Student: The target is a UPF0033 domain-containing protein from unclassified Desulfobacteraceae.

Target sequence: MKRLEDAEKKSDRVLDLRGWSCPWCILKAKSLLLRMSKGQILEVLSTDPEAQINFPLILKKSKDRVIKVEQHKEYFHLFLLRG

Starting nanobody, numbered sequentially along the chain: QVQLQESGGGLVQAGGSLRLSCAASGSISDFVLIDWDRQAPGKQRELVATISSLSYTRYADSVKGRFTISRDNAKNTVYLQMNSLKPEDTAVYYCNAISSSPRSPGASYWGQGTQVTVSS

Modelled complex:
Amino acid sequence: MKRLEDAEKKSDRVLDLRGWSCPWCILKAKSLLLRMSKGQILEVLSTDPEAQINFPLILKKSKDRVIKVEQHKEYFHLFLLRG
Amino acid sequence: QVQLQESGGGLVQAGGSLRLSCAASGSISDFVLIDWDRQAPGKQRELVATISSLSYTRYADSVKGRFTISRDNAKNTVYLQMNSLKPEDTAVYYCNAISSSPRSPGASYWGQGTQVTVSS
Repeated sequence: MKRLEDAEKKSDRVLDLRGWSCPWCILKAKSLLLRMSKGQILEVLSTDPEAQINFPLILKKSKDRVIKVEQHKEYFHLFLLRG
Repeated sequence: QVQLQESGGGLVQAGGSLRLSCAASGSISDFVLIDWDRQAPGKQRELVATISSLSYTRYADSVKGRFTISRDNAKNTVYLQMNSLKPEDTAVYYCNAISSSPRSPGASYWGQGTQVTVSS
């Protein structure tokens, strides 16, 4: 029942930050998260491996959370839960 | 809840090596980040090394090239291999983890620390 629909929809919004370096990448992601409803998922595409460390460290000071990190070919996805 | 237990500390001569272990009571695949920090007497705690869920690593400048962080998900353990030890590396070493678990996303867990002493 719910697996097929869940497999199609990974996130509520997508933010493409490939080619961007931190800390600017974090500021853009946090700005978008503020406009999202509690429980929504923001999917961030990134090529800066420092994002894998910086996002969890910065978000733990707020109600937002990194809930998943996925590696794809030449980039990765961070899934951020709006708290 | 997750418990973290450090081990592998001790007394070693300058130039020697030690391997620290951080064993978790649960799966470390539920952590988005795991760090090693250290604190020397009278000094502030400092980040030494960190490893992400995809095994990307970061090191403090003072330990680059000498220390290596790694993880073994099957053993639910994170390691810190410390080579070319210096008296300045003397400190209590702590592991710290940030959870992605649905029950406590973003929760931070600390071990109680293990002493490393490097004699000249």

Tutor: All structures and binding changes here are computed predictions, not measurements.

Student: The binder's Val32, in CDR1, rests against target Pro56 and Val66. Is V32I predicted to weaken or strengthen the grip?

Tutor: Strengthen it, so this becomes the running best. Ile32 also reaches target Lys68 and Val69, probably because its extra carbon fills spare room.

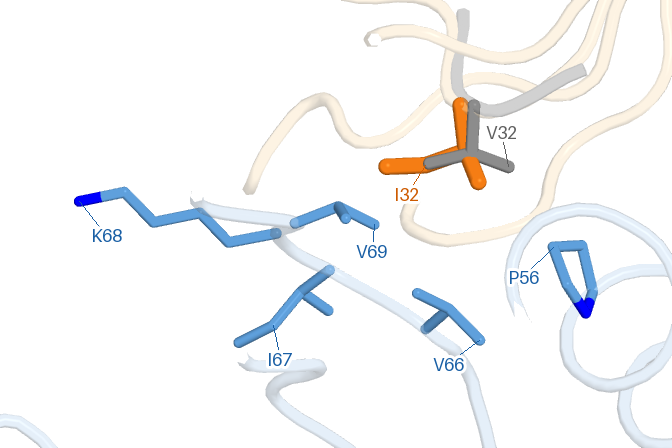
V32I beside target Pro56, Val66, Lys68 and Val69, with the old side chain gray, the new orange and target residues blue. Here and below, any dashes link polar atoms that lie close in one sampled model; a bond that most other predictions lack is treated as absent in the text.

Student: In CDR3, Pro102 has no steady contact and Gly106 grazes target Arg65. Does P102R/G106Q outperform the running best in predicted binding?

Tutor: It does, and both are kept. Arg102 lies against target Ile41, Ile67 and Leu81, perhaps using its long hydrocarbon stem, while Gln106 makes a backbone hydrogen bond to Arg65. Binder Pro105 loses target Leu81. Neither substitution can be credited alone.

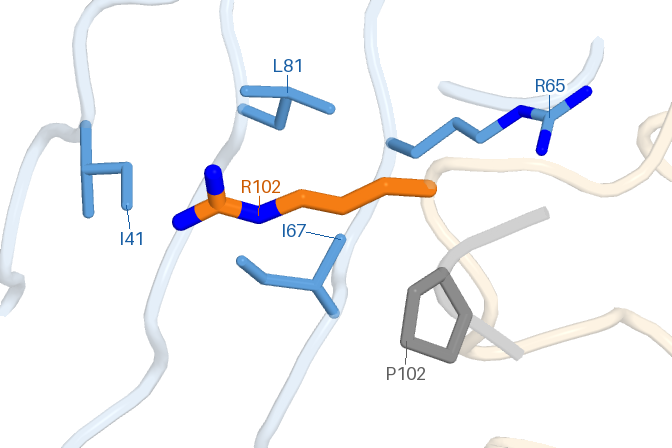
P102R with target Ile41, Arg65, Ile67 and Leu81.

Student: In CDR2, Leu54 touches target Gln52, Val69 and Gln71, Tyr56 touches Pro49, Glu50 and Ile53, and Thr57 brushes Ile53. CDR3's Ser104 makes a backbone hydrogen bond to target Arg65. Would L54F/Y56S/T57Y/S104V be preferred?

Tutor: No, the running best is predicted to bind far better. The variant has no reliable pose. Losing the tyrosine ring and its hydrogen bond to target Glu50 may contribute.

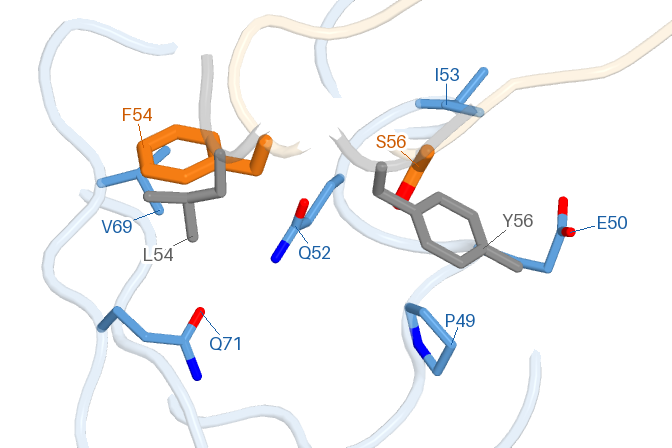
Y56S and L54F with target Pro49, Glu50, Gln52, Ile53, Val69 and Gln71.

Student: Binder Ser52 hydrogen-bonds to target Gln52. I need something at least as good as the running best. Does S52T clear that bar?

Tutor: No, its predicted binding falls short. Thr52 keeps the bond and presses on target Gln52 and Ile53, so its added methyl may crowd a snug site.

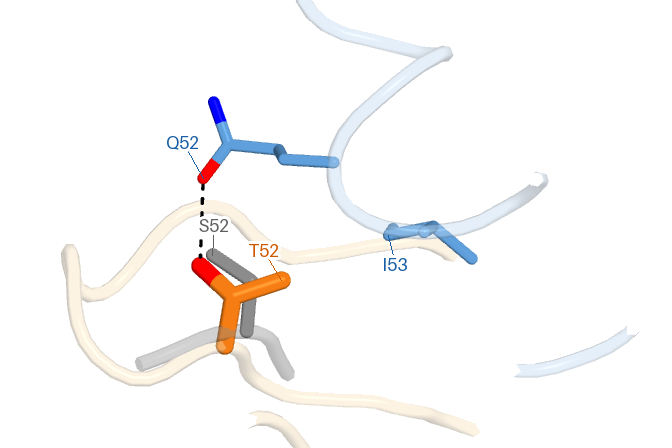
S52T with target Gln52 and Ile53.

Student: Tyr56 covers target Pro49, Glu50 and Ile53, and CDR3's Ser101 has a backbone hydrogen bond to Arg65. Can Y56N/S101E be regarded as beneficial?

Tutor: No, it is predicted to be highly detrimental, with no dependable pose. Asparagine probably cannot replace the ring's broad surface, though the glutamate could share the blame.

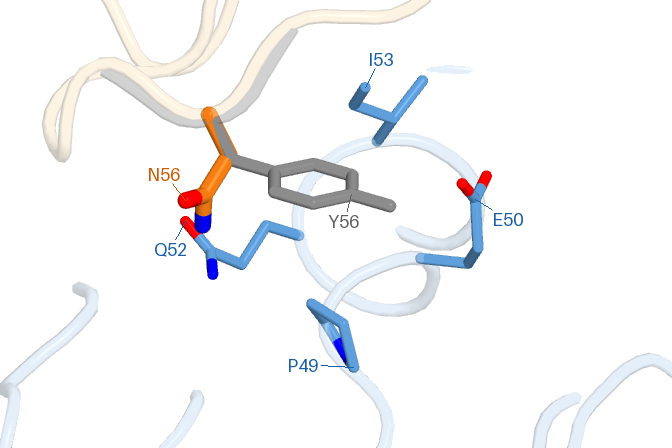
Y56N laid onto the earlier design's pose, with target Pro49, Glu50, Gln52 and Ile53.

Student: Ile32 touches target Pro56, Val66 and Lys68, while Leu54 touches Gln52, Val69 and Gln71. What does I32V/L54F do to the grip?

Tutor: It greatly weakens the predicted grip. Val32 gives up target Lys68, and Phe54 gives up Gln52. The rigid ring may fit poorly where leucine sits, but its effect is not isolated.

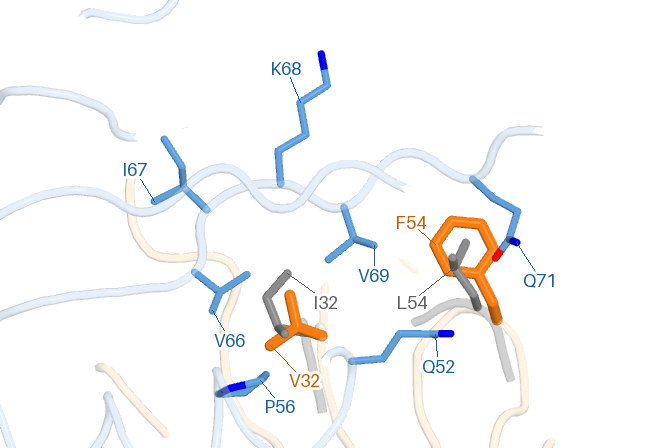
I32V and L54F with target Gln52, Pro56, Val66, Lys68, Val69 and Gln71.

Student: Take Leu54 and Ser104 again, plus CDR3's Ile98, against target Pro56, Leu57 and Lys60, and Ala107, grazing Lys60 and Arg65. Does L54Y/I98E/S104R/A107G outperform the running best?

Tutor: No, it is predicted to underperform badly. Tyr54 hydrogen-bonds to the target's Gln71 backbone but loses Gln52, and Glu98 retains only Lys60. Arg104 and Gly107 have no steady contacts, and Tyr56 loses target Glu50. Putting a charge against hydrophobic Pro56 and Leu57 is one plausible cost.

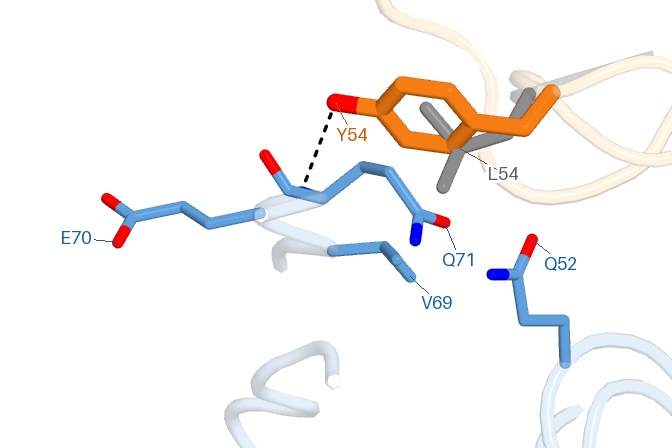
L54Y with target Gln52, Val69, Glu70 and Gln71.

Student: Besides Ile32 on target Pro56, Val66 and Lys68, and Ser52 bonded to Gln52, consider CDR1's Asp35, brushing Leu57 and Lys60, and Thr57, brushing Ile53. Would I32V/D35Y/S52Q/T57W be preferred?

Tutor: No, the running best is expected to bind much better. No trustworthy pose emerges. Three side chains grow, so crowding is possible.

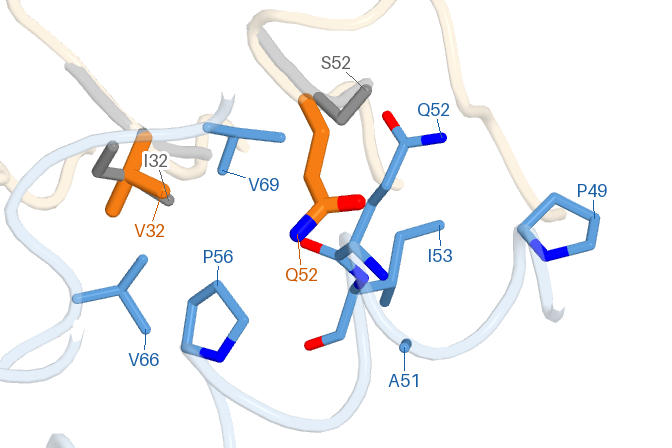
I32V and S52Q laid onto the earlier design's pose, with target Pro49, Gln52, Ile53, Pro56, Val66 and Val69.

Student: CDR2's Ser55 has no steady target contact. Does S55G at least equal the running best?

Tutor: Yes, it roughly matches in predicted binding, but is not carried forward. Gly55 makes no steady contact either, so the side chain appears dispensable.

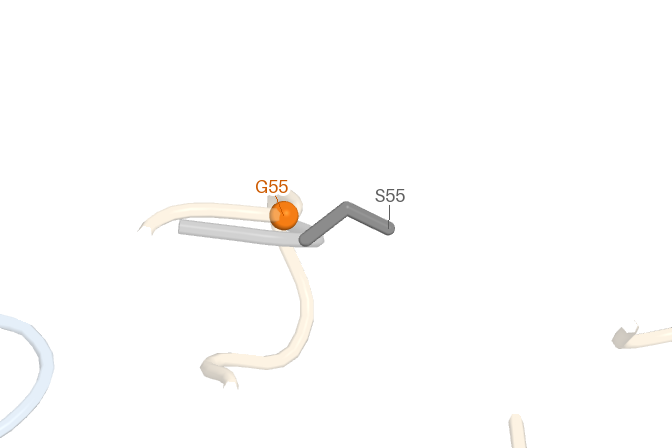
S55G, with no target residue close enough to be drawn.

Student: Thr57 only skims target Ile53. Is T57W alone beneficial?

Tutor: No, it is strongly detrimental in the prediction, leaving no reliable pose. So slight a contact does not explain this; tryptophan may disturb CDR2's shape. It could also account for the earlier loss in the variant containing it.

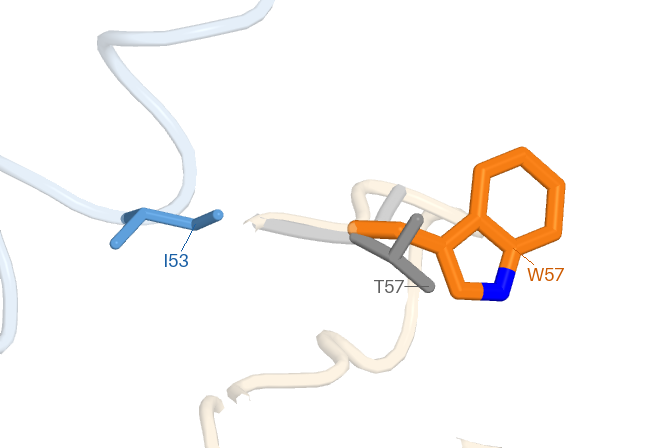
T57W laid onto the earlier design's pose, with target Ile53.

Student: Ile32 meets target Pro56, Val66 and Lys68, and CDR3's Ser100 meets Ile67. Does I32W/S100I weaken or strengthen the grip?

Tutor: It is predicted to weaken it sharply, and the pose is uncertain. Either larger side chain might overfill its site.

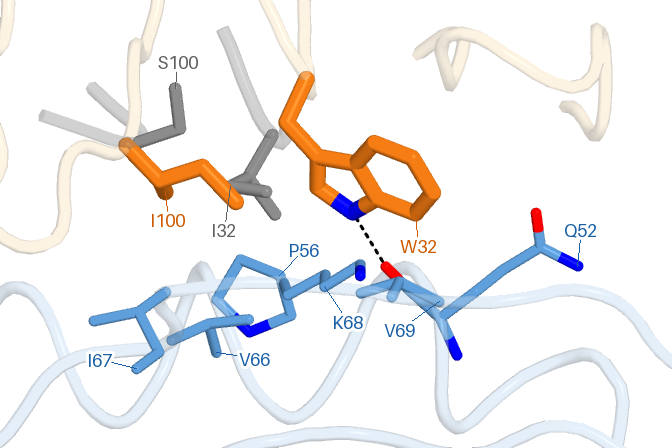
I32W and S100I with target Gln52, Pro56, Val66, Ile67, Lys68 and Val69.

Student: CDR1's Leu33 nestles against target Ile53, Pro56 and Leu57. Does L33F outperform the running best?

Tutor: No, predicted binding is far poorer, with no convincing pose. Phenylalanine is hydrophobic too, so its size or shape is the likely problem on this helical patch.

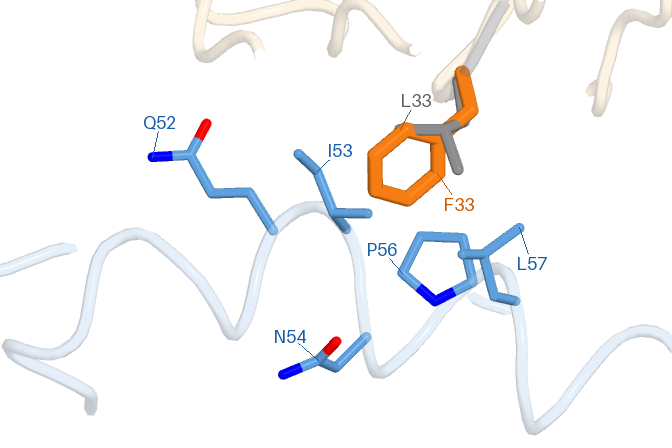
L33F laid onto the earlier design's pose, with target Gln52, Ile53, Asn54, Pro56 and Leu57.

Student: With Leu33 on that patch and Ser104 bonded to target Arg65, would L33I/S104G be preferred?

Tutor: No, neither is predicted to bind better, so the running best stays. Ile33, the same size as leucine, keeps the same partners, and Gly104 keeps the backbone bond, which needs no side chain. Gln106 gains packing on target Arg65, while Arg102 loses Leu81.

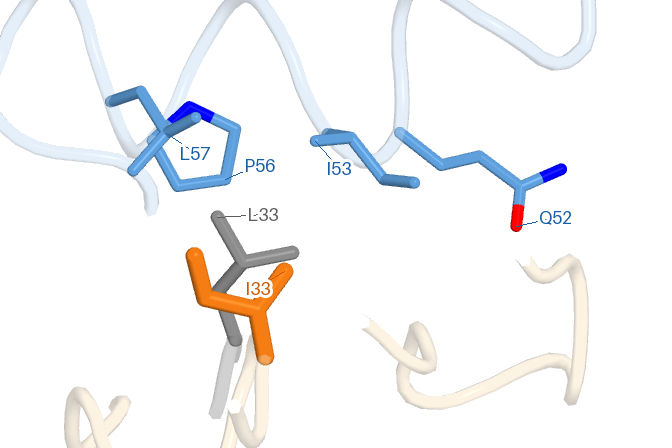
L33I with target Gln52, Ile53, Pro56 and Leu57.

Student: Gln106 has a backbone hydrogen bond to target Arg65, and Ala107 grazes Lys60 and Arg65. Is Q106L/A107T at least as good as the running best?

Tutor: No, it falls short in the prediction. Leu106 merely brushes Arg65, Thr107 has no steady contact, and Ser100 loses target Ile67. That suggests CDR3 shifts.

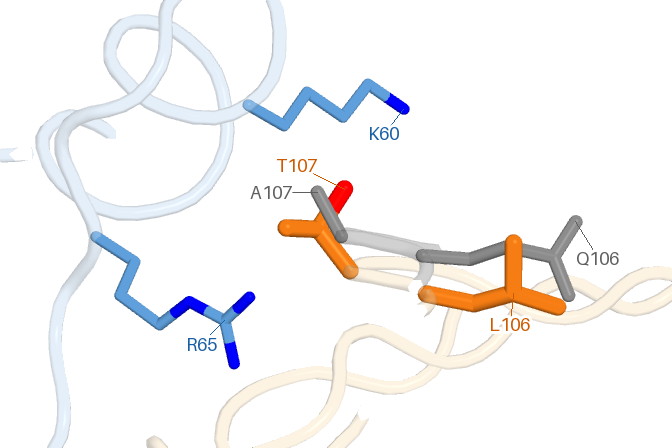
Q106L and A107T with target Lys60 and Arg65.

Student: Ile32 contacts target Pro56, Val66 and Lys68, and Arg102 contacts Ile41, Ile67 and Leu81. Is I32L/R102P beneficial?

Tutor: No, it is predicted to be detrimental. Leu32 misses target Lys68, Pro102 only grazes Arg65, and Ile98 loses Pro56. Reduced packing is a likely cause.

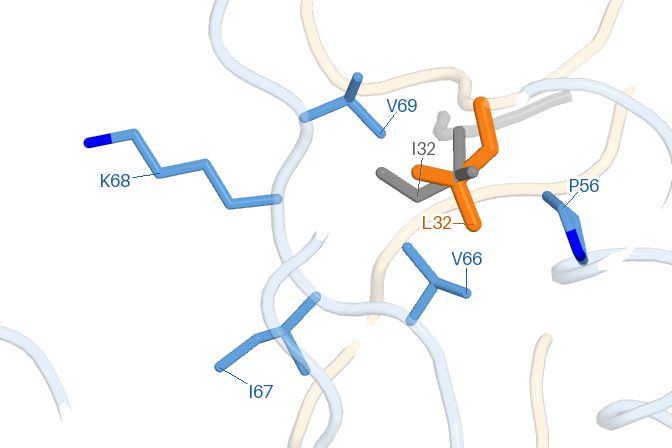
I32L with target Pro56, Val66, Ile67, Lys68 and Val69.

Student: Start from those same two residues, plus Leu54 on target Gln52, Val69 and Gln71, and CDR3's Ser108, without steady contact. How does I32V/L54N/R102P/S108D change the grip?

Tutor: The predicted grip is essentially unchanged, and nothing is kept. Val32 loses target Lys68, Asn54 trades packing for a hydrogen bond to Gln52, and Pro102 touches just Ile67. Asp108 forms a salt bridge with target Lys60, which may offset the lost packing.

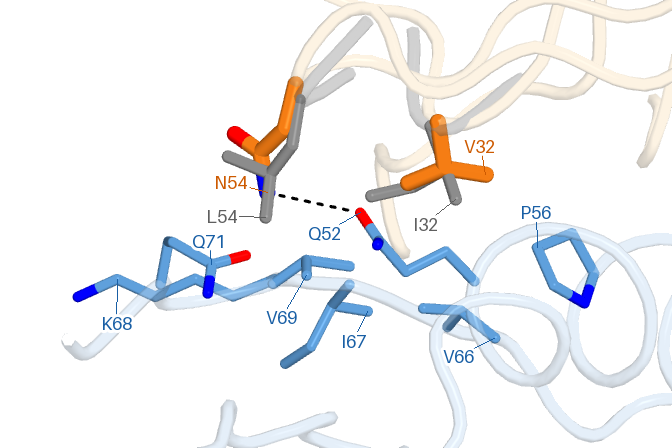
I32V and L54N with target Gln52, Pro56, Val66, Lys68, Val69 and Gln71.

Student: Asp35 lightly touches target Leu57 and Lys60, and Ser104 bonds through its backbone to Arg65. Does D35T/S104R outperform the running best?

Tutor: Yes, in predicted binding, and it takes over. Thr35 has no steady contact and Arg104 keeps the backbone bond, so the gain may be indirect. Ser100 now hydrogen-bonds to target Arg65 and the Val66 backbone, and Gln106 leans on Arg65. However, Ile32 loses target Lys68, Ile98 loses Pro56 and Arg102 loses Ile67.

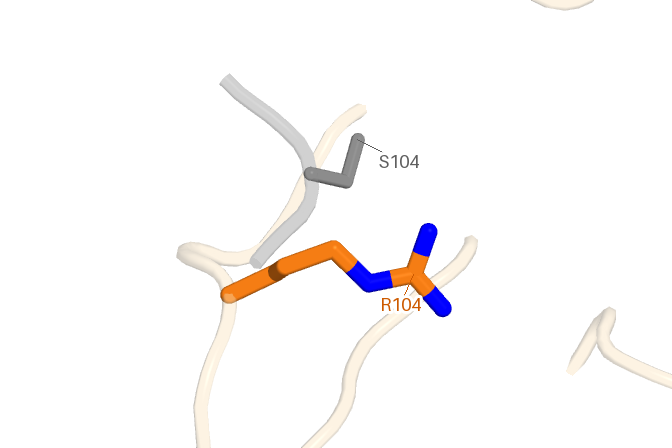
S104R with the old binder laid onto the new pose and no target residue close enough to be drawn.

Student: Ile32 now touches target Pro56 and Val66, Arg104 bonds to Arg65, and Ile34 and Ser108 lack steady contacts. Would I32V/I34V/R104S/S108D be preferred?

Tutor: Yes, it is predicted to bind better and becomes the running best. Val32 and Ser104 preserve those contacts, and Val34 makes none. Asp108 pairs with target Lys60, binder Asn96 hydrogen-bonds to that lysine, and Ile98 regains Pro56 and Leu57. Ser100 loses its new bonds, and Arg102 loses target Ile41. The charge pair plausibly helps, though no variant isolates it.

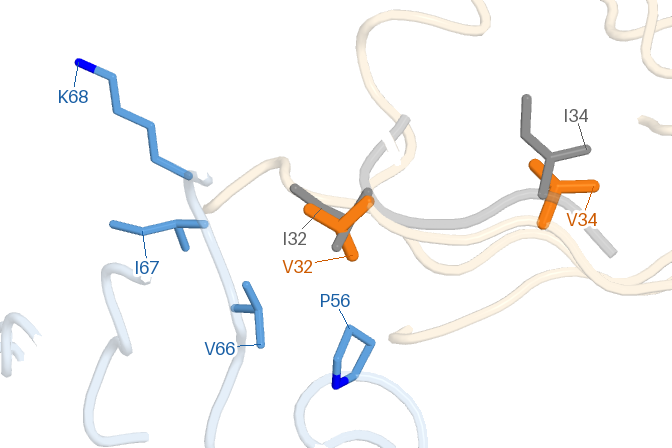
I32V and I34V with target Pro56, Val66, Ile67 and Lys68.

Student: Leu54 still touches target Gln52, Val69 and Gln71, and Tyr56 covers Pro49, Glu50 and Ile53. Is L54P/Y56L at least as good as the running best?

Tutor: No, predicted binding falls far short. The pose changes, and neither new residue holds a steady contact. Proline may distort CDR2, and leucine cannot supply tyrosine's hydrogen bond to Glu50.

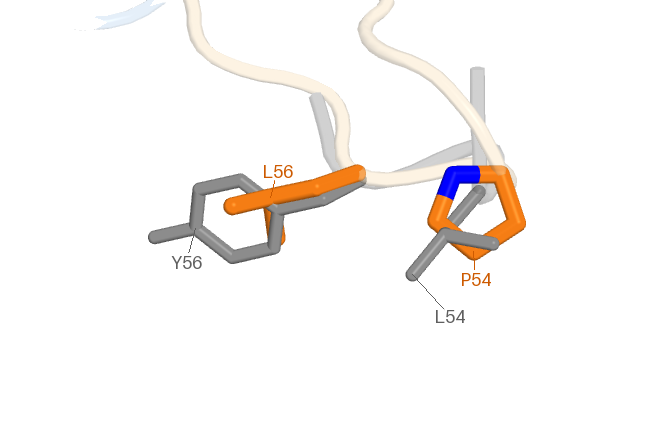
Y56L and L54P with the old binder laid onto the new pose and no target residue close enough to be drawn.

Student: Which design is best overall?

Tutor: The one carrying I34V/D35T/P102R/G106Q/S108D relative to the start. It is predicted to bind far better than the starting nanobody, with a confidently modelled interface.

Final sequence: QVQLQESGGGLVQAGGSLRLSCAASGSISDFVLVTWDRQAPGKQRELVATISSLSYTRYADSVKGRFTISRDNAKNTVYLQMNSLKPEDTAVYYCNAISSSRRSPQADYWGQGTQVTVSS

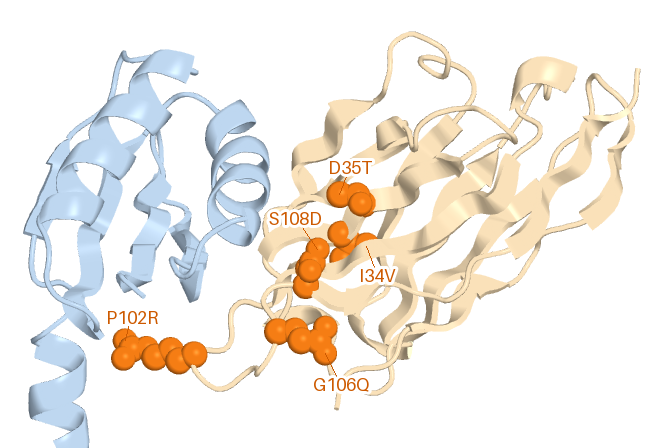
The final complex, with the target pale blue, the binder pale orange and side chains differing from the start as orange spheres.

Student: What does this target want from a binder?

Tutor: The predictions favor aliphatic side chains on its hydrophobic surface: valine or isoleucine at binder position 32, against target Pro56 and Val66, and leucine or isoleucine at 33, with Ile98, over Pro56 and Leu57. In CDR2 they favor a small Ser52 bonded to target Gln52, Leu54 beside it, and Tyr56 and Arg58 engaging target Glu50 and Ile53, although Arg58 is never varied.

In CDR3, the favored design has backbone hydrogen bonds to target Arg65, a long Arg102 across Ile67 and Leu81, and an acidic Asp108 opposite Lys60. Thr35 and Gln106 also arrive in improved variants, though all these substitutions come in combinations.

The predictions argue against new aromatic bulk, most clearly at binder positions 33 and 57 and, in combinations, at 32 and 54. They also disfavor enlarging Ser52, and every variant replacing Tyr56 fares much worse.